The target was a nuclear transport factor 2 family protein from Ulvibacterium.

Target sequence: MKNNNLVVFLYFLCTVGCTFCNAQDPDDKSLIETIITECYLEPLYLNGNLDKIKEGFHKEFTMYVLYKGEFYATSRAKWIENIKATRSRNLPQKNYSWQFKIIDHEGQTAVVKLCINEEGNLKYIDYLTLYKFQDGWKVITKQFSMF

Starting nanobody, numbered sequentially along the chain: EVQLLESGGGLVQAGDSLRLSCAASGRTSDIPSMGWFRQAPGKEREFVAAILWRSGRTYYADSVKGRFTISRDNAKNTVYLQMNSLKPEDTAIYYCAAEDPFSFGSGGSEDRYQYWGQGTQVTVSS

Predicted starting complex, target first:
Amino acid sequence: MKNNNLVVFLYFLCTVGCTFCNAQDPDDKSLIETIITECYLEPLYLNGNLDKIKEGFHKEFTMYVLYKGEFYATSRAKWIENIKATRSRNLPQKNYSWQFKIIDHEGQTAVVKLCINEEGNLKYIDYLTLYKFQDGWKVITKQFSMF
Amino acid sequence: EVQLLESGGGLVQAGDSLRLSCAASGRTSDIPSMGWFRQAPGKEREFVAAILWRSGRTYYADSVKGRFTISRDNAKNTVYLQMNSLKPEDTAIYYCAAEDPFSFGSGGSEDRYQYWGQGTQVTVSS
């Protein structure tokens, strides 16, 4: 009697876990796209609310820059400071648009490729990595090319 | 923010030497390069020289190669432009400039030199 209950219980847990993962995959792509749009693209390129960046980017987020053969790593806090400094220069507003080229996810891990256009011309190609935390998807790294 | 202050300009004769200085203050620890530009009356501002902060690698416009030398003093956050064998065509306002690497991917301008000094006049008489 105890062995039969244990076998049934373990079987239910395995089945429920597998079914649960399959049922949520389409929602994860939409959630990733929403987090990146609302917490990255709109704040940064549409002059939106910078507090949203802290909602979509993990505290340990790092942006990597390769420039003239020199490698830089920028924390989330320093990156936000740099965005504020850029805004304070009151440069002419430019028209930005973007396209999600790749949203690839597996389990709690994702990678995103973005094209970002400035005045209709390719300006950046972004590669973002994400984890799904208990409170949702967060960006943990950014690498990019400038054109 | 970064603030740049040029000094060392003046009036000299052709063949003379002059040394410009550019002191940087503020958030200077992450500047990837500093350099010099010049603007002669009625002309576009043009590149003269630059130095990469981490590697010390230098770059020069063809018109000044072999005559000008850019260098730095890390302890003073200062960049120097040693100008030898000066010619009347070197007459210009010389501007110190610094790159802002954090404008890359931060919504910044495509203009790589975001910080500029007010300039120092160099006049080379014939």
């Amino acid at each position: 009697m105890k062995n039969n209950n244990l076998v049934v219980f373990l079987y239910f847990l395995c089945t429920v876990g597998c079914t649960f993962c399959n049922a949520q995959d389409p929602d994860d792509k939409s959630l990733i796209e929403t987090i990146i749009t609302e917490c990255y693209l709109e704040p940064l390129y549409l002059n939106g609310n910078l507090d949203k960046i802290k909602e979509g980017f993990h505290k340990e987020f790092t942006m990597y820059v390769l420039y003239k053969g020199e490698f830089y790593a920028t924390s989330r806090a320093k990156w936000i400071e740099n965005i504020k400094a850029t805004r304070s220069r009151n440069l002419p507003q430019k028209n930005y648009s973007w396209q999600f080229k790749i949203i690839d996810h597996e389990g709690q891990t994702a990678v995103v490729k973005l094209c970002i256009n400035e005045e209709g011309n390719l300006k950046y190609i972004d590669y973002l990595t994400l984890y799904k935390f208990q409170d949702g998807w967060k960006v943990i790294t950014k690498q990019f090319s400038m054109f | 923010e970064v603030q740049l202050l040029e000094s060392g300009g003046g009036l000299v004769q052709a063949g003379d030497s002059l040394r410009l200085s550019c002191a940087a203050s503020g958030r200077t620890s992450d500047i990837p390069s500093m350099g010099w530009f010049r603007q002669a009356p009625g002309k576009e501002r043009e590149f003269v020289a630059a130095i990469l902060w981490r590697s010390g690698r230098t770059y020069y416009a063809d018109s000044v190669k072999g005559r000008f030398t850019i260098s730095r003093d890390n302890a003073k956050n200062t960049v120097y432009l040693q100008m030898n064998s000066l010619k009347p065509e070197d007459t210009a306002i010389y501007y110190c400039a610094a790159e802002d690497p954090f404008s890359f991917g931060s919504g910044g301008s495509e203009d790589r030199y975001q910080y500029w000094g007010q300039g120092t006049q160099v006049t080379v008489s014939s």

All structures and binding outcomes described here were computed, and none was measured in an assay.

The first mutant combined S55L, F102N, S103D and F104R. Binder Ser55 had hydrogen-bonded to target Glu70, while Phe102 lay against target Thr74, Lys78 and Asn82, and Phe104 against target Tyr67, Phe144 and Met146. The mutant showed poorer predicted binding, so the starting nanobody remained the working design. No reliable pose emerged, although losing both aromatic rings was a plausible cause.

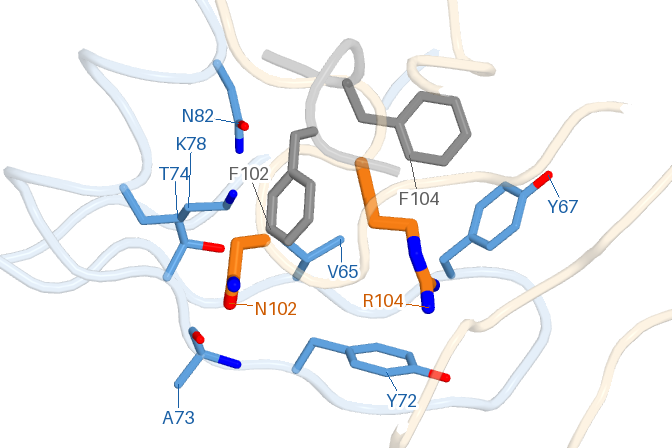
F104R and F102N near target Tyr67, Thr74 and Lys78, with old side chains gray, new ones orange and target residues blue. Only one of the repeated predictions is pictured each time, with dashes for its possible hydrogen bonds; the discussion ignores those that don't recur across predictions.

The binder was next changed by S55R, E99W, F102N and R112L, where Glu99 and Arg112 had both touched target Tyr67. No net effect on binding was predicted, and the edits were dropped. Binder Trp99 still met that ring, and Asn102 hydrogen-bonded to target Thr74, perhaps offsetting the lost phenylalanine.

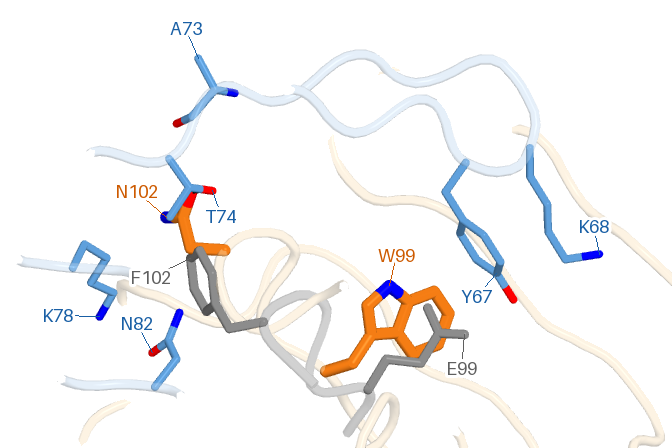
F102N and E99W beside target Tyr67, Thr74 and Asn82.

R27L, S55P, F104Y and G105Q included a CDR3 glycine whose backbone had bonded to target Trp79 and Lys142. The binder bearing them was predicted to perform like the working design, which stayed. Its Gln105 reached target Tyr40, Tyr45 and Asp126, but Pro55 lost the hydrogen bonds to target Glu70, so gains and losses may have cancelled.

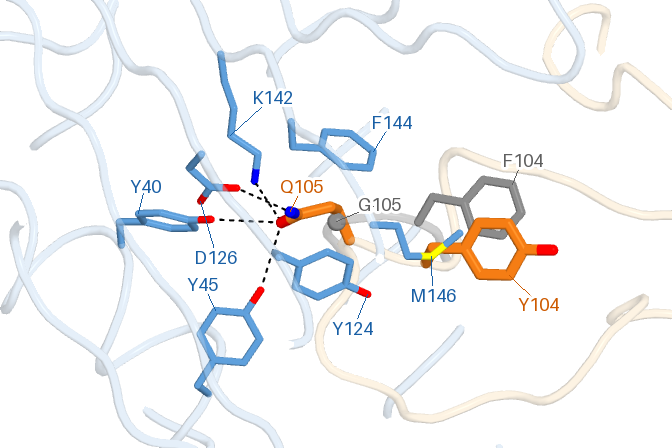
G105Q and F104Y among target Tyr40, Tyr45, Asp126 and Met146.

P32A and S103W altered a CDR1 proline resting on target Tyr67 and a CDR3 serine that only grazed target Thr86 and Tyr124. The computed verdict was strongly stabilizing for binding, and this mutant became the working design. Its Ala32 touched target Tyr67 and Tyr72, Trp103 covered target Thr86, Arg89 and Leu91, and Phe102 gained target Met63 and Val65. Burying the large indole probably helped, though neither edit was tested alone.

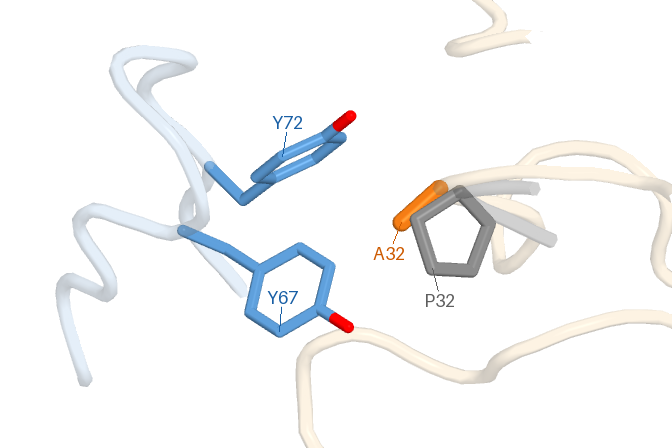
P32A beside target Tyr67 and Tyr72.

L52Y, W53Y, F104T and Q114D followed. Binder Leu52 had leaned on target Lys68 and Glu70, Phe104 on target Tyr124 and Met146, and Gln114 had bonded to target Arg89. The edits yielded a far looser predicted binder and were discarded. It could not be placed with confidence, leaving the cause unresolved.

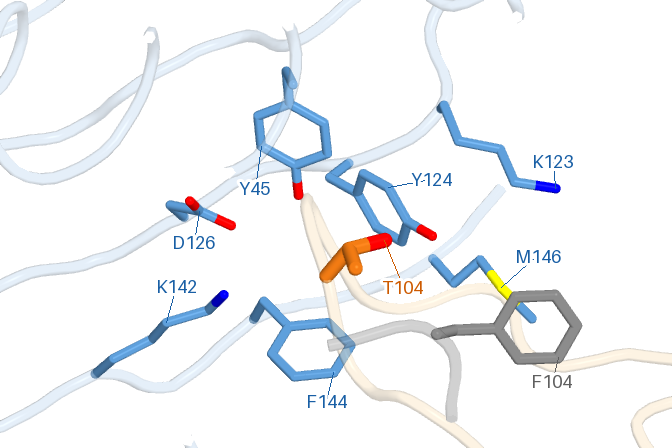
F104T, laid onto the earlier design's pose, near target Tyr124 and Met146.

S33E and G108W replaced a serine with no lasting contact and a glycine whose backbone had bonded to target Tyr124. Predicted affinity hardly departed from that of the working design, and neither edit was kept. Binder Glu33 engaged target Tyr67 and Lys68, while Trp108 lay on target Thr86 and Leu91. Binder Trp103 lost that leucine, suggesting that the tryptophans partly traded surface.

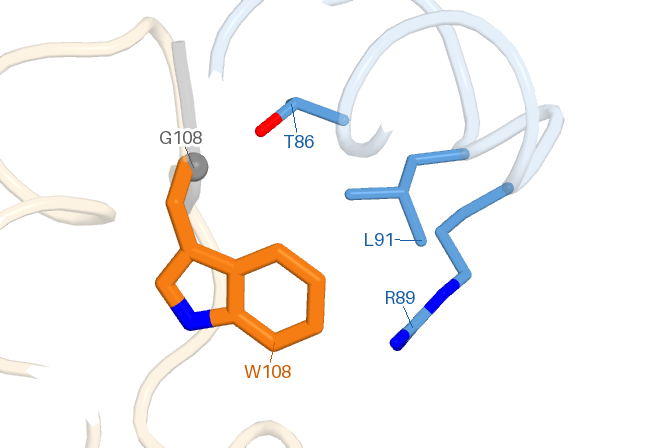
G108W beside target Thr86, Arg89 and Leu91.

L52V, R54Y, S55A and G105N fell mostly in CDR2, where Arg54 had bonded to the backbone of target Phe71 and Ser55 to target Glu70. This mutant showed poorer modelled binding and was set aside. Its Asn105 found polar partners in target Tyr40, Tyr45 and Asp126, apparently too little to repay the lost CDR2 hydrogen bonds.

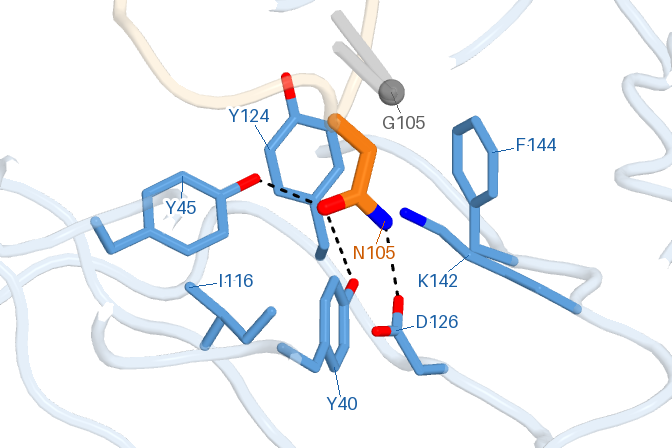
G105N among target Tyr40, Tyr45, Asp126 and Lys142.

The binder was then changed by R54T, Y59H, E99L and F102L. Its Glu99 had bonded to target Tyr67 and Lys68, and its Phe102 had nestled among target Met63, Val65, Tyr72, Ala73 and Thr74. A large predicted impairment followed, and the working design stood. Binder Leu102 covered less of that patch, while Leu99 and Thr54 lost their predecessors' polar bonds, all plausible contributors.

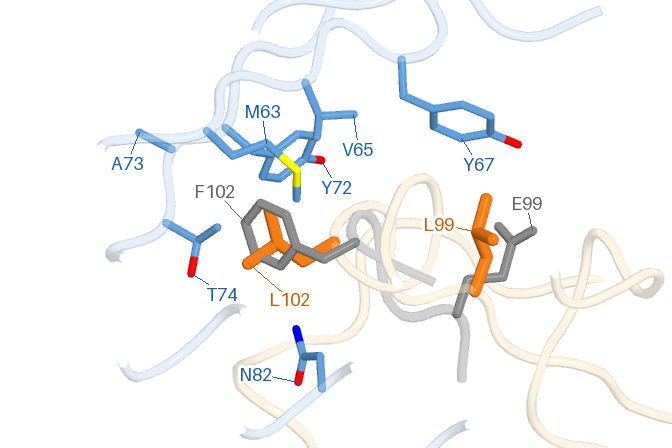
F102L and E99L near target Met63, Val65 and Tyr67.

S29E, D30F, S33E and G105A changed largely idle CDR1 residues and the glycine bonded to target Trp79 and Lys142. The binder bearing them outperformed the working design in predicted binding and replaced it. Its Phe30 rested on target Lys78, and Glu33 hydrogen-bonded to target Tyr67 and paired with the charge of target Lys68. Binder Ala105 kept the bond to target Trp79 while contacting target Met63 and Phe144. The added nonpolar contact may have mattered, since S33E had earlier belonged to a neutral mutant.

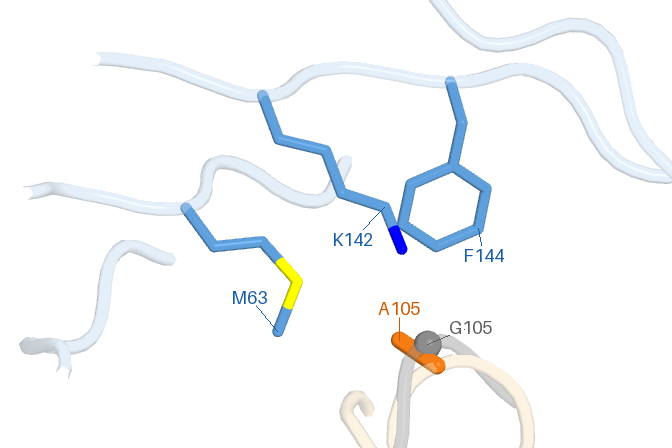
G105A beside target Met63, Lys142 and Phe144.

F104R and Y115F replaced rings that had lain against target Tyr124 and Met146, and target Arg89, respectively. The pair was computed to be strongly destabilizing for binding and was not retained. Binder Arg104 kept the backbone bond to target Tyr124 but no longer packed against it, and Phe115 lost its hold on target Arg89. Either loss could have been responsible.

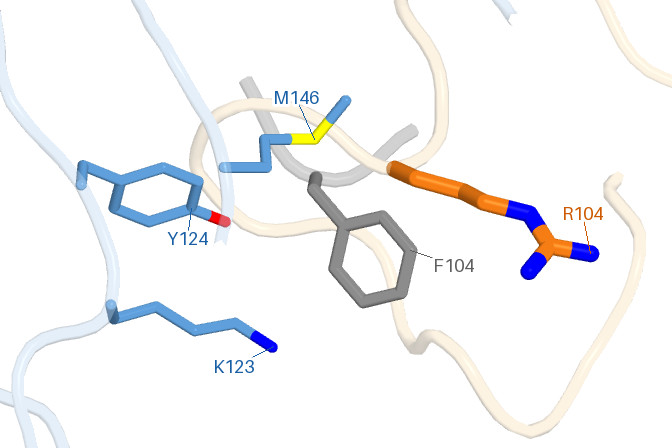
F104R near target Lys123, Tyr124 and Met146.

I31V, R54K, D100E and E110K included a charge reversal at binder Glu110, which had formed a salt bridge with target Lys94. They yielded a much looser binder in the prediction and were rejected. Binder Lys54 and Glu100 preserved the earlier hydrogen bonds, so suspicion fell on Lys110, which broke the bridge and brought positive charge near target Lys123.

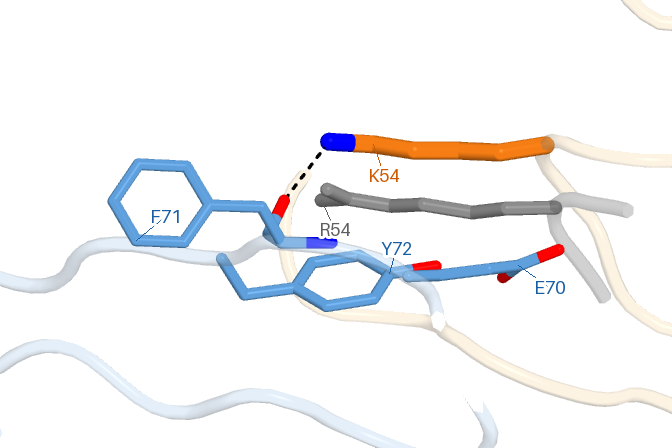
R54K beside target Glu70, Phe71 and Tyr72.

R54Y, P101L, F104L and E110D revisited several sites and added binder Pro101, which had touched target Tyr67 and Tyr72. Predicted affinity declined steeply from the working design, which was kept. Binder Leu101 retained both tyrosines, making the lost bonds to target Phe71 and Lys94 and the lost packing on target Tyr124 likelier causes.

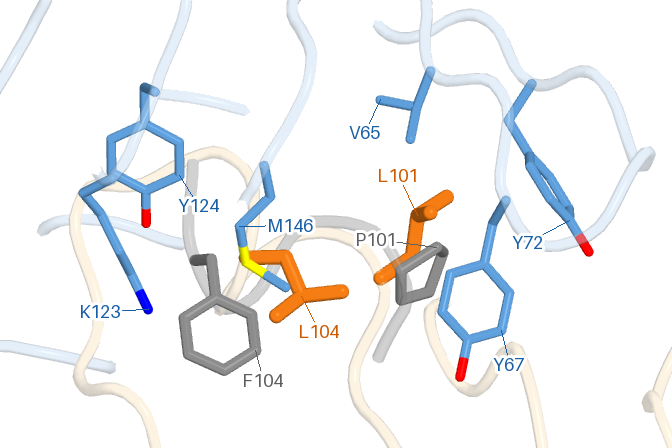
F104L and P101L near target Tyr67, Tyr72, Tyr124 and Met146.

R54Q, R57Y, Y59Q and P101N altered the same proline along with binder Arg57, which had bonded to the backbone of target Lys68. The mutant showed far poorer predicted binding and was dropped. Its Gln54 still bonded to target Phe71, but Tyr57 and Asn101 made no persistent contact, probably loosening the grip around target Tyr67 and Tyr72.

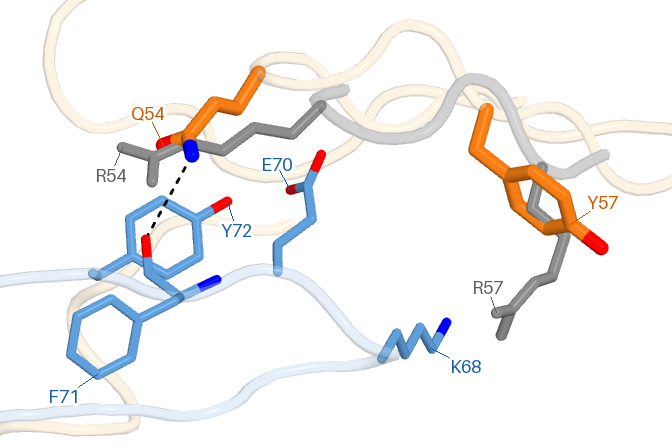
R54Q and R57Y beside target Lys68, Glu70 and Phe71.

R27Y, E99G, S106Y and G108F came next. Binder Glu99 had touched target Tyr67, and Ser106 had fitted against target Asn82 and Ile83. Severe impairment of binding was predicted, and nothing was carried forward. The pose shifted and none of the new residues held a contact, perhaps because tyrosine was too bulky for the serine's place.

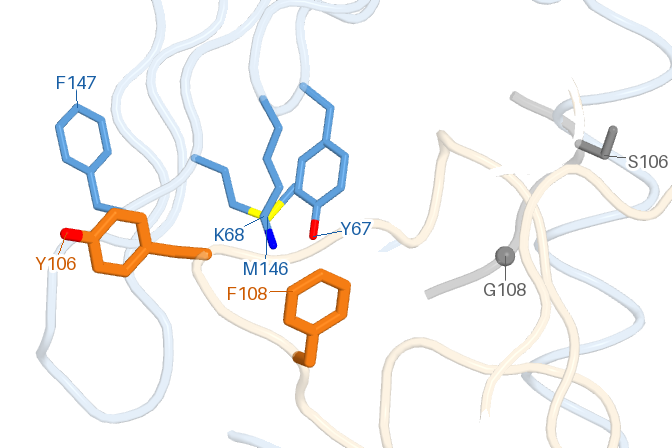
S106Y and G108F, with the old binder laid onto the new pose, near target Tyr67, Lys68, Met146 and Phe147.

I31L, L52N, F102N and S109Q affected binder Leu52 beside target Lys68, Phe102 on the patch around target Val65, and Ser109 against target Lys94. The binder bearing them was predicted to fall far short of the working design and was discarded. No dependable pose was available to explain this, though two nonpolar contact residues had become polar.

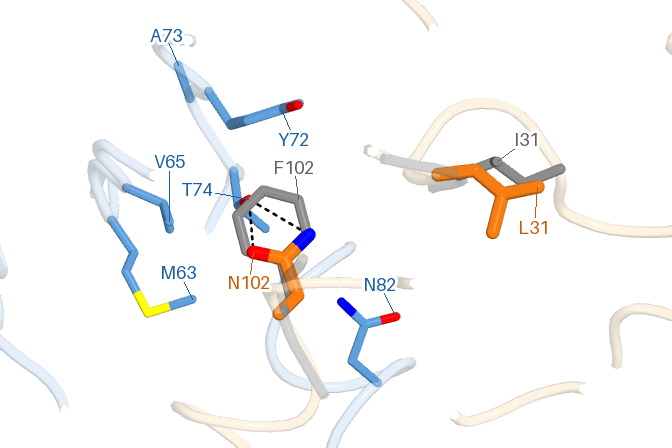
F102N and I31L near target Met63, Val65 and Tyr72.

W53L and F102M exchanged a tryptophan that only brushed target Glu70 and Tyr72, and the ring on that same patch. The computed verdict was destabilizing for binding, leaving the working design unchanged. Binder Met102 retained only target Val65 and Thr74, suggesting that a flexible chain filled the site less well than a flat ring.

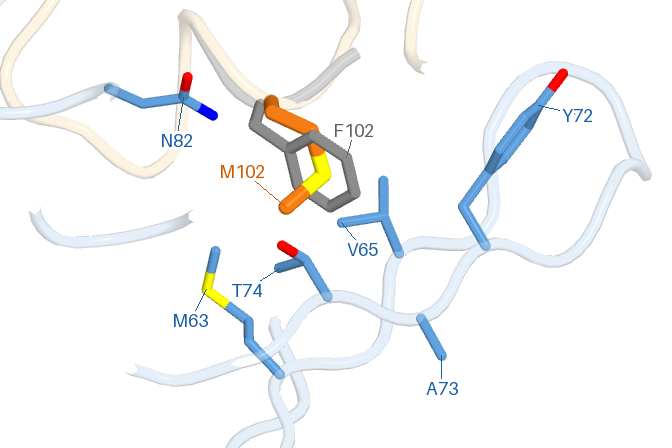
F102M among target Met63, Val65, Tyr72 and Thr74.

F104R, G108W, R112M and Y115F joined an earlier pair of edits to changes at binder Gly108, which had skimmed target Thr86 and Leu91, and Arg112, which had sat near the like charge of target Lys68. They yielded a tighter predicted binder, which became the working design. Its Trp108 spread over target Thr86, Arg89 and Leu91, while Met112 made no stable contact. Because F104R and Y115F had fared badly as a pair, the rescue lay with G108W, R112M or both, plausibly through added packing and relieved repulsion.

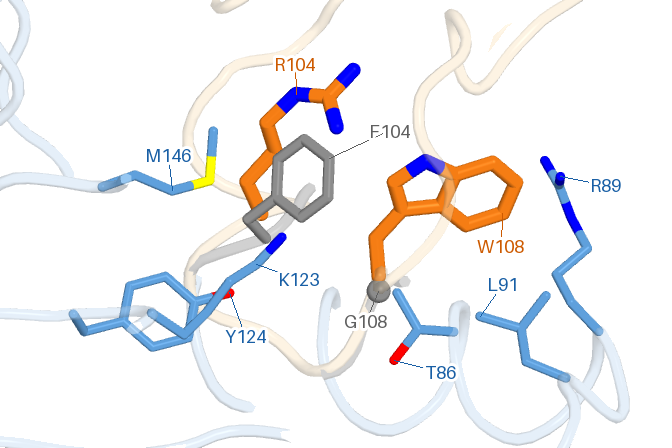
G108W and F104R near target Thr86, Arg89, Leu91 and Tyr124.

This mutant was the best overall, with far better predicted binding than the start. It carried S29E, D30F, P32A, S33E, S103W, F104R, G105A, G108W, R112M and Y115F.

Final sequence: EVQLLESGGGLVQAGDSLRLSCAASGRTEFIAEMGWFRQAPGKEREFVAAILWRSGRTYYADSVKGRFTISRDNAKNTVYLQMNSLKPEDTAIYYCAAEDPFWRASGWSEDMYQFWGQGTQVTVSS

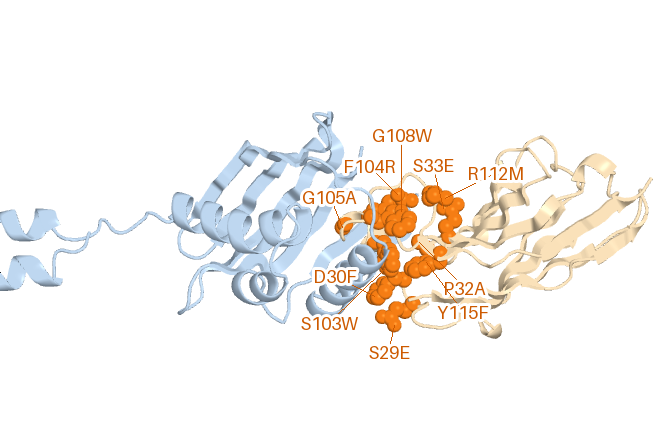
The whole final complex, with the target pale blue, the binder pale orange and side chains that differ from the start as orange spheres.

Although no edit was tested singly, the predictions favored an interface led by CDR3: phenylalanine at binder position 102 against target Met63, Val65 and Tyr72, and tryptophans at 103 and 108 around target Thr86 and Arg89. They also favored compact residues nearby, namely binder Pro101, Ala105 and Ser106. Along target residues 67 to 72, the preferred binder offered Ala32, an acidic Glu33, a nonpolar Leu52 and hydrogen bonds from Arg54 and Ser55, while its Phe30 covered target Lys78.

The predictions argued against replacing binder Arg54, Pro101 or Glu110, placing bulk at 106, or removing the ring at 102 once it had settled onto its patch. Extra hydrogen bonds from position 105 came with no net gain, and a nonaromatic residue at 104 was favored only alongside compensating edits.